Interviewer: The target is a TetR family regulatory protein from Clostridiaceae: MPKKTFFYLQKEKQDRIIDSAILQFSKVHYNKVTIDSIVEGAKIPKGSFYQYFKNKDDLYEYIFSQIGDEKKEVIENLRKNIGKINFKEYVIMMLQEGQKYEEKDVTLLELKSKFINQCPQELRKKILKNEIAKSYMLLEDIITDYINKGELRKDLKVDKAAYMITSCIISLENYDGVEKFEEIISDILDILINGIK

The starting minibinder is: SDDDAEEEVEKILEMFLKLLSSLANGDDDDDDDSFSFEDAAKLYSMVVEFLRKFANSGTSKDAKKIAYAIAWFLGFILGV

Folding the sequences together gives this model.
């Protein structure tokens, strides 16, 4: 995680450092990313890096923490509609917004792929432990909200329900028809929710 | 081509369905270790490779949408 001095920088300079790091980590093997290449792309002095981060791993961890927070924000923005939409509609909207989010920045997809395949095992475990926990806590909160509203059964194992519902929705091969996609997802959710006891 | 993109996304989707089936059937055991991170990571890499290959082309819009949706879900499961 960054040192406090990083957060005192102007936002523009913070962004230059993060954008340079994302670019480097997305282009080359993790082991070949150098602090020199990051500071050069960010247009900062070589010695300045260590004022902001302990090492390359700290910066990498921070980048993935920011990605996790962005994904959380996508889902949280939809959560404001919980009183206005049912659970099935929420899941469909989450899929639609998630697809748009991933399409927005293909460089982040390359970064994530290199992370999964090339990150040293101990650093990968540390990062994934924190970011996976964020993902499931958010889904569990939403399922709990709909249990409390009486739309979902009170006896659901919330962690297992979140995993199964999310996984089954992706099973559809075709997303071109909004009404067909929504109808198919609704039918699958009805089977899963009513069948899980 | 469009045929190539659709064929590749079908393979990706088949692997994804197999992963989901394993998760659904193994709810009470630790099958997550057998079909957990490694299988999801392999599939994520295939999705990214597909999108690298076809995202900027005029090829199948629906295949790309499916791939981005799968990337969202796998990223969610993998913590990325």
């Amino acid at each position: 995680m960054p040192k406090k001095t990083f957060f005192y920088l102007q936002k523009e300079k913070q962004d230059r450092i993060i954008d340079s790091a994302i670019l480097q980590f997305s282009k080359v093997h993790y082991n070949k990313v150098t602090i020199d290449s990051i500071v050069e792309g960010a247009k900062i002095p070589k010695g300045s890096f260590y004022q902001y981060f302990k090492n390359k791993d700290d910066l990498y961890e921070y980048i993935f923490s920011q990605i996790g927070d962005e994904k959380k924000e996508v889902i949280e923005n939809l959560r404001k509609n919980i009183g206005k939409i049912n659970f099935k509609e929420y899941v469909i909207m989450m899929l639609q917004e998630g697809q748009k989010y991933e399409e927005k920045d293909v460089t982040l997809l390359e970064l994530k792929s290199k992370f999964i395949n090339q990150c040293p095992q101990e650093l990968r475990k540390k990062i994934l432990k924190n970011e996976i926990a964020k993902s499931y806590m958010l889904l569990e909160d939403i399922i709990t909200d709909y249990i409390n509203k009486g739309e979902l059964r009170k006896d659901l194992k919330v962690d297992k329900a979140a995993y199964m519902i999310t996984s089954c929705i992706i099973s559809l091969e075709n997303y071109d028809g909004v009404e067909k996609f929504e109808e198919i997802i609704s039918d699958i959710l009805d089977i899963l929710i009513n069948g899980i006891k | 081509s469009d045929d190539d993109a659709e064929e590749e996304v079908e393979k990706i989707l088949e692997m994804f369905l197999k992963l989901l089936s394993s998760l659904a059937n193994g709810d009470d055991d630790d099958d997550d270790d057998s079909f957990s991170f490694e299988d999801a990571a392999k599939l994520y890499s295939m999705v990214v490779e597909f999108l690298r290959k076809f995202a900027n082309s005029g090829t199948s819009k629906d295949a790309k949408k499916i791939a981005y949706a799968i990337a969202w879900f796998l990223g969610f499961i993998l913590g990325v």

Designer: Every structure and outcome here is computed, with no experimental confirmation.

Interviewer: The first step puts isoleucine in place of the binder's Val80. What happens?

Designer: Val80 rests against target Phe64, Lys112 and Phe115, with a backbone hydrogen bond to Lys112. The variant ranks about the same, so the template, our best design so far, stays. Isoleucine keeps those contacts and adds target Ile116, apparently to little effect.

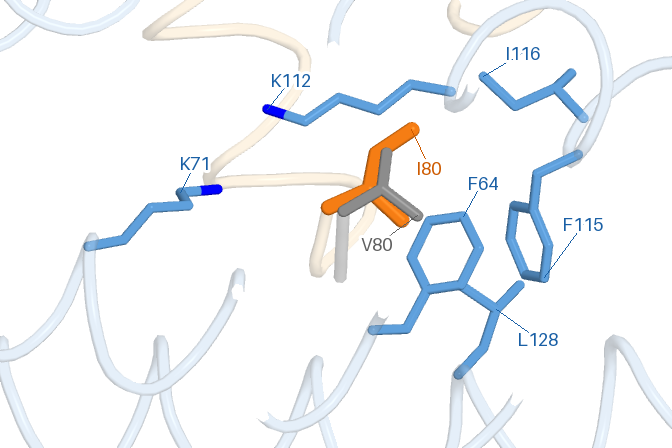
Isoleucine (orange) in place of Val80 (gray), with target residues including Phe64, Lys112 and Ile116 in blue. Here and below, any dashes link polar atoms that lie close in one sampled model; a bond that most other predictions lack is treated as absent in the text.

Interviewer: What about methionine in place of Leu20, alanine in place of Leu51 and serine in place of Ala71?

Designer: Leu20 lies against target Ser167, Leu51 grazes target Leu109, and Ala71 grazes target Glu102 and Leu109. This is a poorer predicted binder and is dropped. It has no reliable placement on the target. Losing hydrophobic bulk at 51 might loosen the binder's fold, but no swap can be singled out.

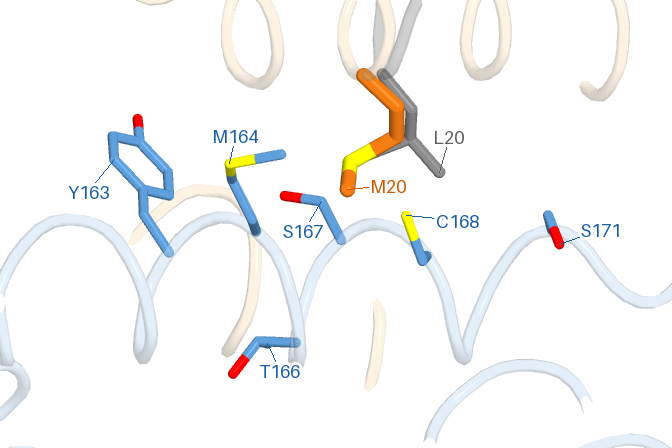
Methionine in place of Leu20, overlaid on the earlier pose near target Thr166, Ser167 and Ser171.

Interviewer: And isoleucine in place of Leu20, alone?

Designer: Leucine's partner is again target Ser167. The ranking is essentially unchanged, and leucine stays. Isoleucine meets the same serine, probably because it is similar in size and just as nonpolar.

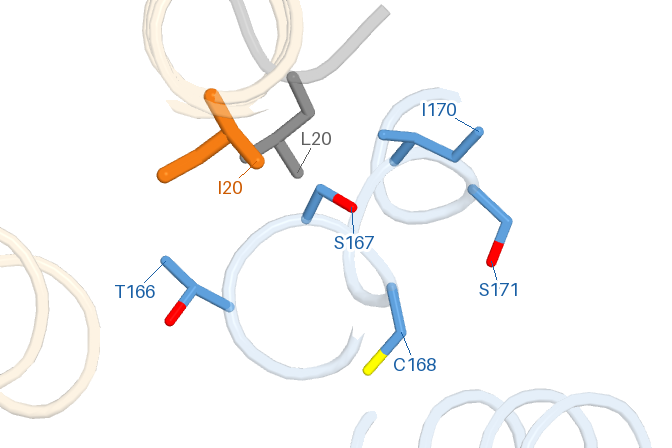
Isoleucine in place of Leu20, near target Ser167 and Ile170.

Interviewer: How does threonine in place of Tyr68 fare?

Designer: Tyr68, on the binder's third helix, lies across target Gln99, Glu102, Glu103 and Leu109. The swap ranks worse, so tyrosine remains. The new pose is uncertain, but a short, branched threonine presumably cannot cover the surface that the ring does.

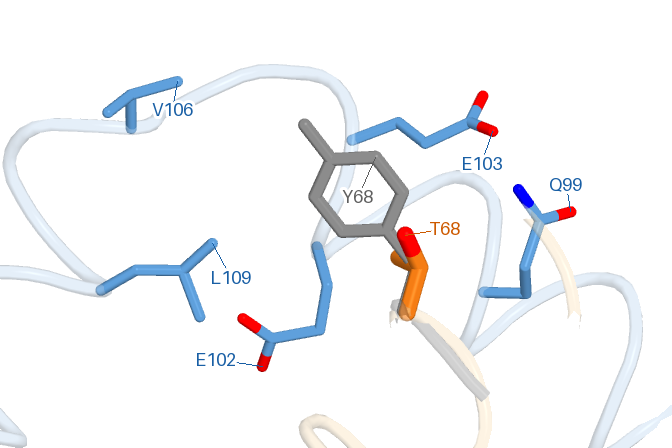
Threonine in place of Tyr68, with target Gln99, Glu102, Glu103 and Leu109.

Interviewer: What about serine in place of Leu23?

Designer: Leu23, on the first helix, has no lasting contact with the target. The result is level with the template, which stands. Serine finds no partner either, which may explain the indifference, although binder Ile77 picks up target Thr166.

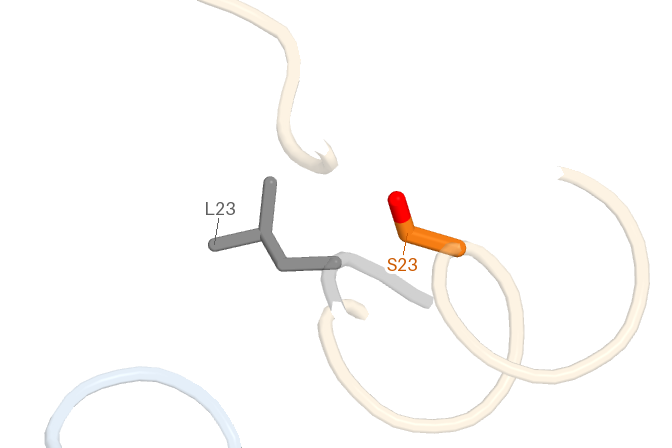
Serine in place of Leu23, with the old binder overlaid on the new pose.

Interviewer: And methionine in place of Ala69?

Designer: Ala69, on the third helix, only brushes target Gln99 and Ile170. The variant is a far better predicted binder and becomes the template. Methionine settles against target Leu95, Gln96 and Gln99, the pose shifts, and binder Phe16 leaves target Ile170. The long, flexible side chain probably fills space that alanine cannot reach.

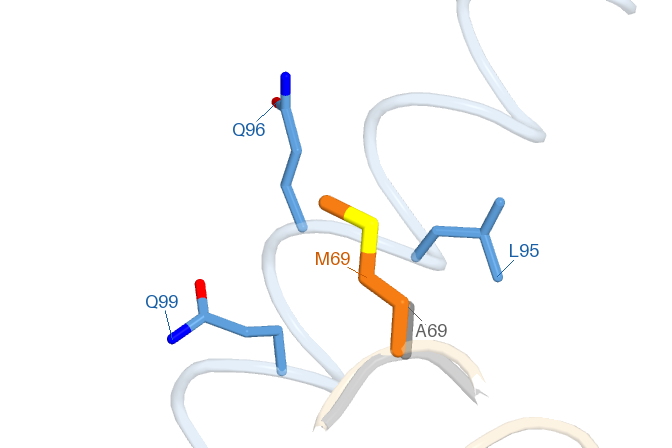
Methionine in place of Ala69 beside target Leu95, Gln96 and Gln99, with the old binder overlaid on the new pose.

Interviewer: What does serine in place of Gly75 do?

Designer: The backbone of Gly75 hydrogen-bonds to target Lys71. The swap is computed to be unfavorable and is set aside. That bond survives, and binder Trp72 gains target Met94 and Leu95, while binder Met69 loses Leu95. Even a small side chain here may nudge the helix out of position.

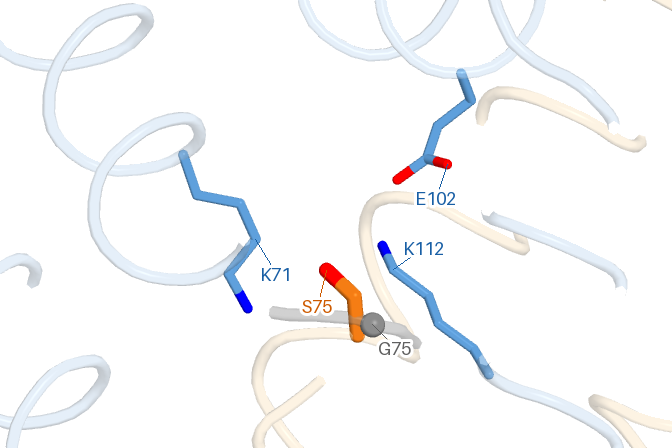
Serine in place of Gly75 near target Lys71, Glu102 and Lys112, with the old binder overlaid on the new pose.

Interviewer: This step has lysine in place of Asn25, proline in place of Asp27 and glycine in place of Ala71. How does it rank?

Designer: Asn25 and Asp27 have no regular target partner, and Ala71 skims target Glu102 and Leu109. It ranks far worse and is discarded. No dependable pose emerges. Proline and glycine both tend to destabilize helices, so the fold may suffer, though the three effects cannot be separated.

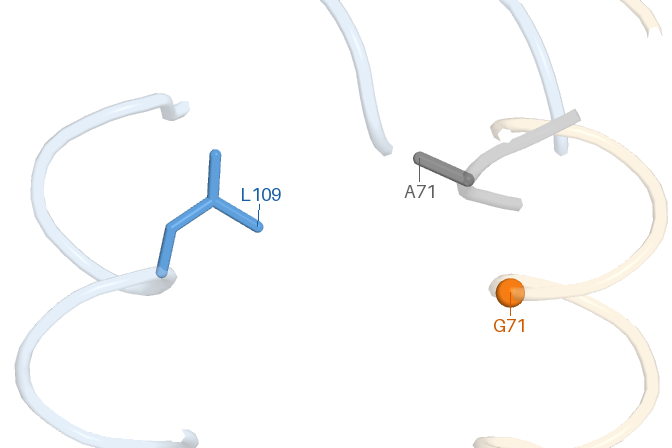
Glycine in place of Ala71, near target Leu109.

Interviewer: What about leucine in place of Phe76?

Designer: Phe76 sits against target Ile75 and Ser135, and its backbone hydrogen-bonds to that serine. The variant is more likely to bind, by the model, and is the new template. Leucine keeps the bond but not the packing, while binder Leu17 gains target Ile169 and binder Trp72 gains target Met94. A smaller side chain may let the rest of the binder seat more closely.

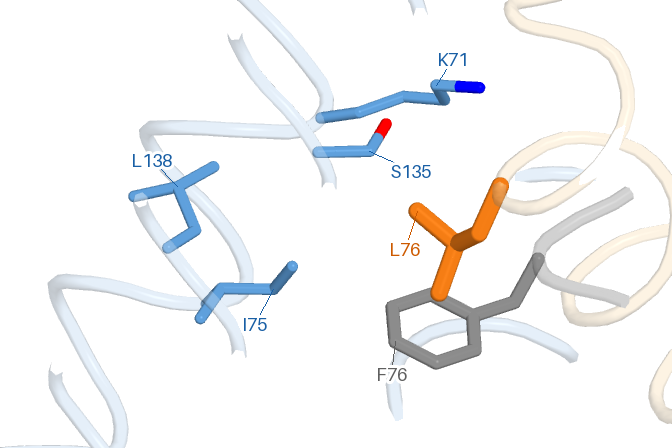
Leucine in place of Phe76, with target Lys71, Ile75 and Ser135.

Interviewer: And leucine in place of Phe73?

Designer: In this template, Phe73 makes only glancing contact with target Leu95. The swap ranks better and is carried forward. Leucine nestles against Leu95, and binder Val48 gains target Glu110, while binder Leu20 loses target Ile169. A branched aliphatic group seems to fit this nonpolar spot better than a flat ring.

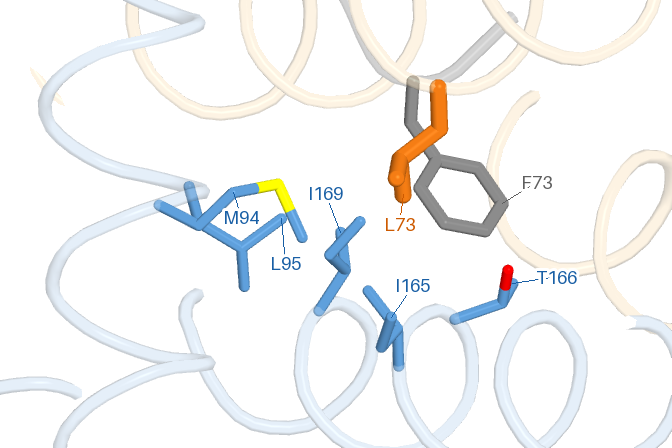
Leucine in place of Phe73, near target Met94, Leu95 and Ile169.

Interviewer: How does isoleucine in place of Val80 fare on this template?

Designer: Valine now touches target Phe64, Lys112, Phe115 and Ile116, with backbone hydrogen bonds to Lys71 and Lys112. Again the ranking hardly moves, and valine stays. Isoleucine loses Ile116 and the Lys71 bond. Binder Val48 loses target Glu110, while binder Asp27 gains a salt bridge to target Lys160. The site appears to accept either branched residue.

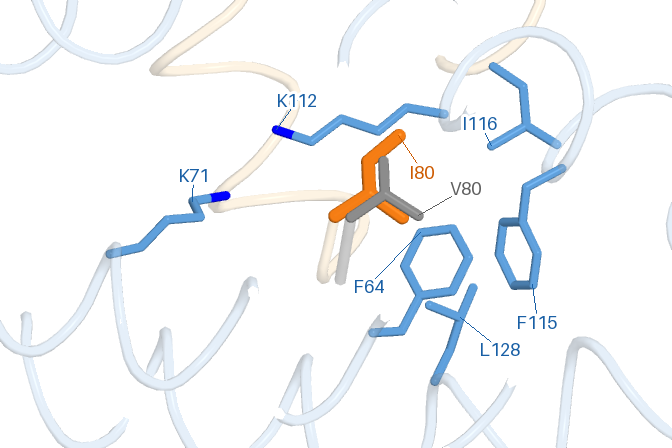
Isoleucine in place of Val80, among target Phe64, Lys71, Lys112, Phe115 and Ile116.

Interviewer: What about lysine in place of Asp62?

Designer: Asp62 has no consistent target contact. The variant is about as likely to bind, by the model, and is not kept. Lysine leans on target Glu173 and hydrogen-bonds to its backbone, while binder Val48 loses target Glu110. The new bond may be worth little because water competes for it.

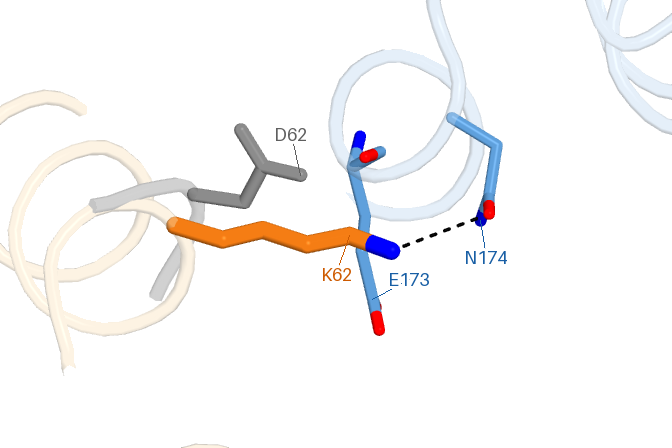
Lysine in place of Asp62, near target Glu173 and Asn174.

Interviewer: And tyrosine in place of Ile70?

Designer: Ile70 has no persistent target partner in this template. Tyrosine makes a poorer predicted binder, so isoleucine remains. Yet the ring reaches target Ile170 and Phe181, and binder Leu17, Leu20 and Asp62 gain contacts too. The contacts do not explain this result.

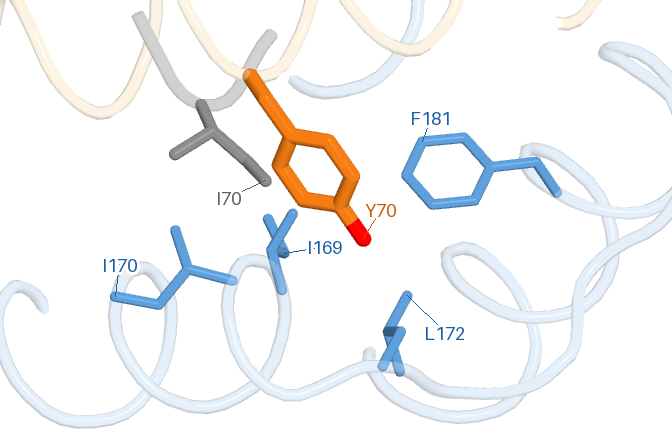
Tyrosine in place of Ile70, beside target Ile170 and Phe181.

Interviewer: What comes of lysine in place of Glu10, leucine in place of Ser21 and valine in place of Ile66?

Designer: Glu10 just brushes target Glu173, and the other two have no stable contact. The combination is computed to be favorable and becomes the template. Lys10 lies along target Leu172 and hydrogen-bonds to its backbone, Leu21 meets target Ala162 and Ile165, and Val66 meets target Val178 and Phe181. Binder Leu17 also gains target Ile184, and binder Ile70 gains Phe181. Wider coverage of this hydrophobic surface probably helps, but the credit belongs to the set.

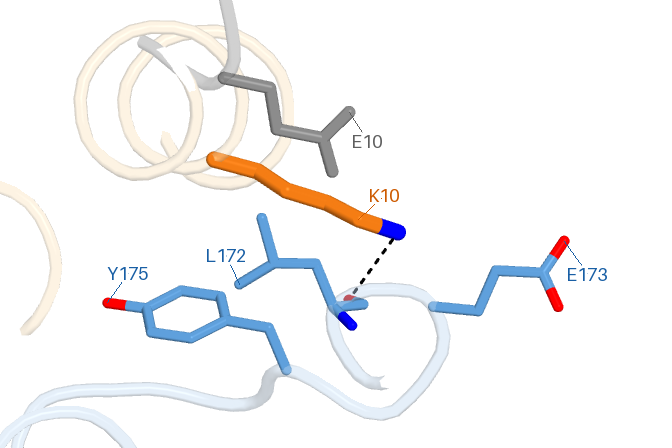
Lysine in place of Glu10, near target Leu172, Glu173 and Tyr175.

Interviewer: And phenylalanine in place of Leu21, lysine in place of Arg52 and alanine in place of Leu78?

Designer: Leu21 covers target Ala162 and Ile165, Arg52 forms a salt bridge with target Glu110, and Leu78 skims target Ile116, Leu128 and Ile132. This step ranks far worse and is dropped. Phe21 keeps only Ala162, Lys52 retains the salt bridge, and both Ala78 and binder Val80 lose Ile116. Binder Leu76 trades target Lys71 for Ile75. Looser packing around 21 and 78 is a plausible cause, but no swap is isolated.

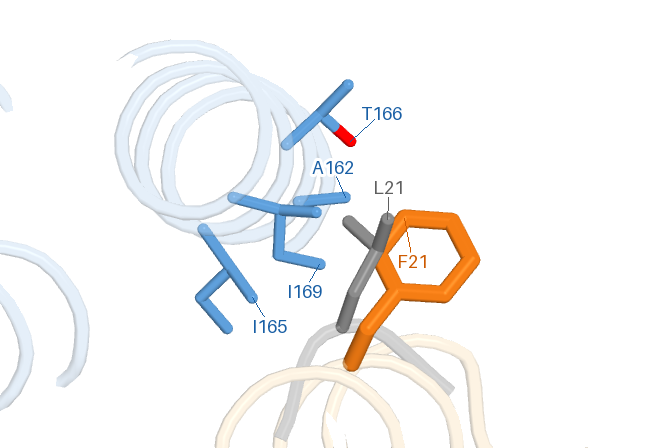
Phenylalanine in place of Leu21, near target Ala162 and Ile165.

Interviewer: Which design is best overall?

Designer: The one carrying Lys10, Leu21, Val66, Met69, Leu73 and Leu76, a far better predicted binder than the start: SDDDAEEEVKKILEMFLKLLLSLANGDDDDDDDSFSFEDAAKLYSMVVEFLRKFANSGTSKDAKKVAYMIAWLLGLILGV

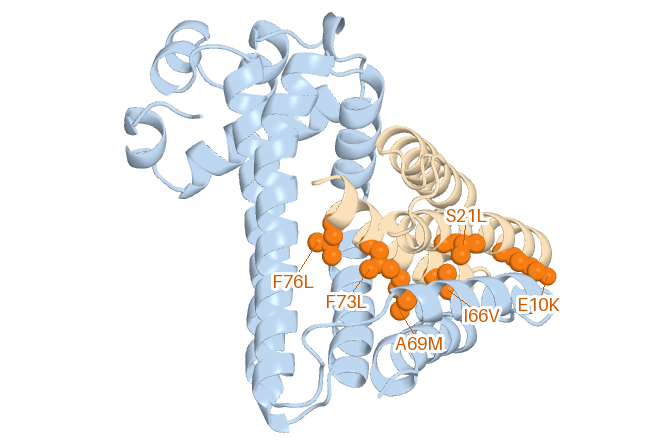
The final complex, with the target pale blue, the binder pale orange and side chains that differ from the start as orange spheres.

Interviewer: What does this target want from a binder?

Designer: The predictions favor a third helix with closely fitted hydrophobic side chains. That means a long methionine at 69 against target Leu95, Gln96 and Gln99, an aromatic ring at 68, and leucine over phenylalanine at 73 and 76. Binder Trp72, never varied, spreads from target Lys71 to Glu102, and either valine or isoleucine serves at 80.

As a group, binder Lys10, Leu21 and Val66 are favored along the target surface from Ala162 to Phe181. The second helix adds packing through Tyr44 and Val48, and salt bridges from Glu38 and Arg52 to target Arg124 and Glu110, respectively.

The predictions disfavor threonine at binder position 68, tyrosine at 70 and serine at 75. Less certainly, since those swaps come in groups, they argue against introducing proline or glycine into the helices, or trimming Leu51 or Leu78 to alanine.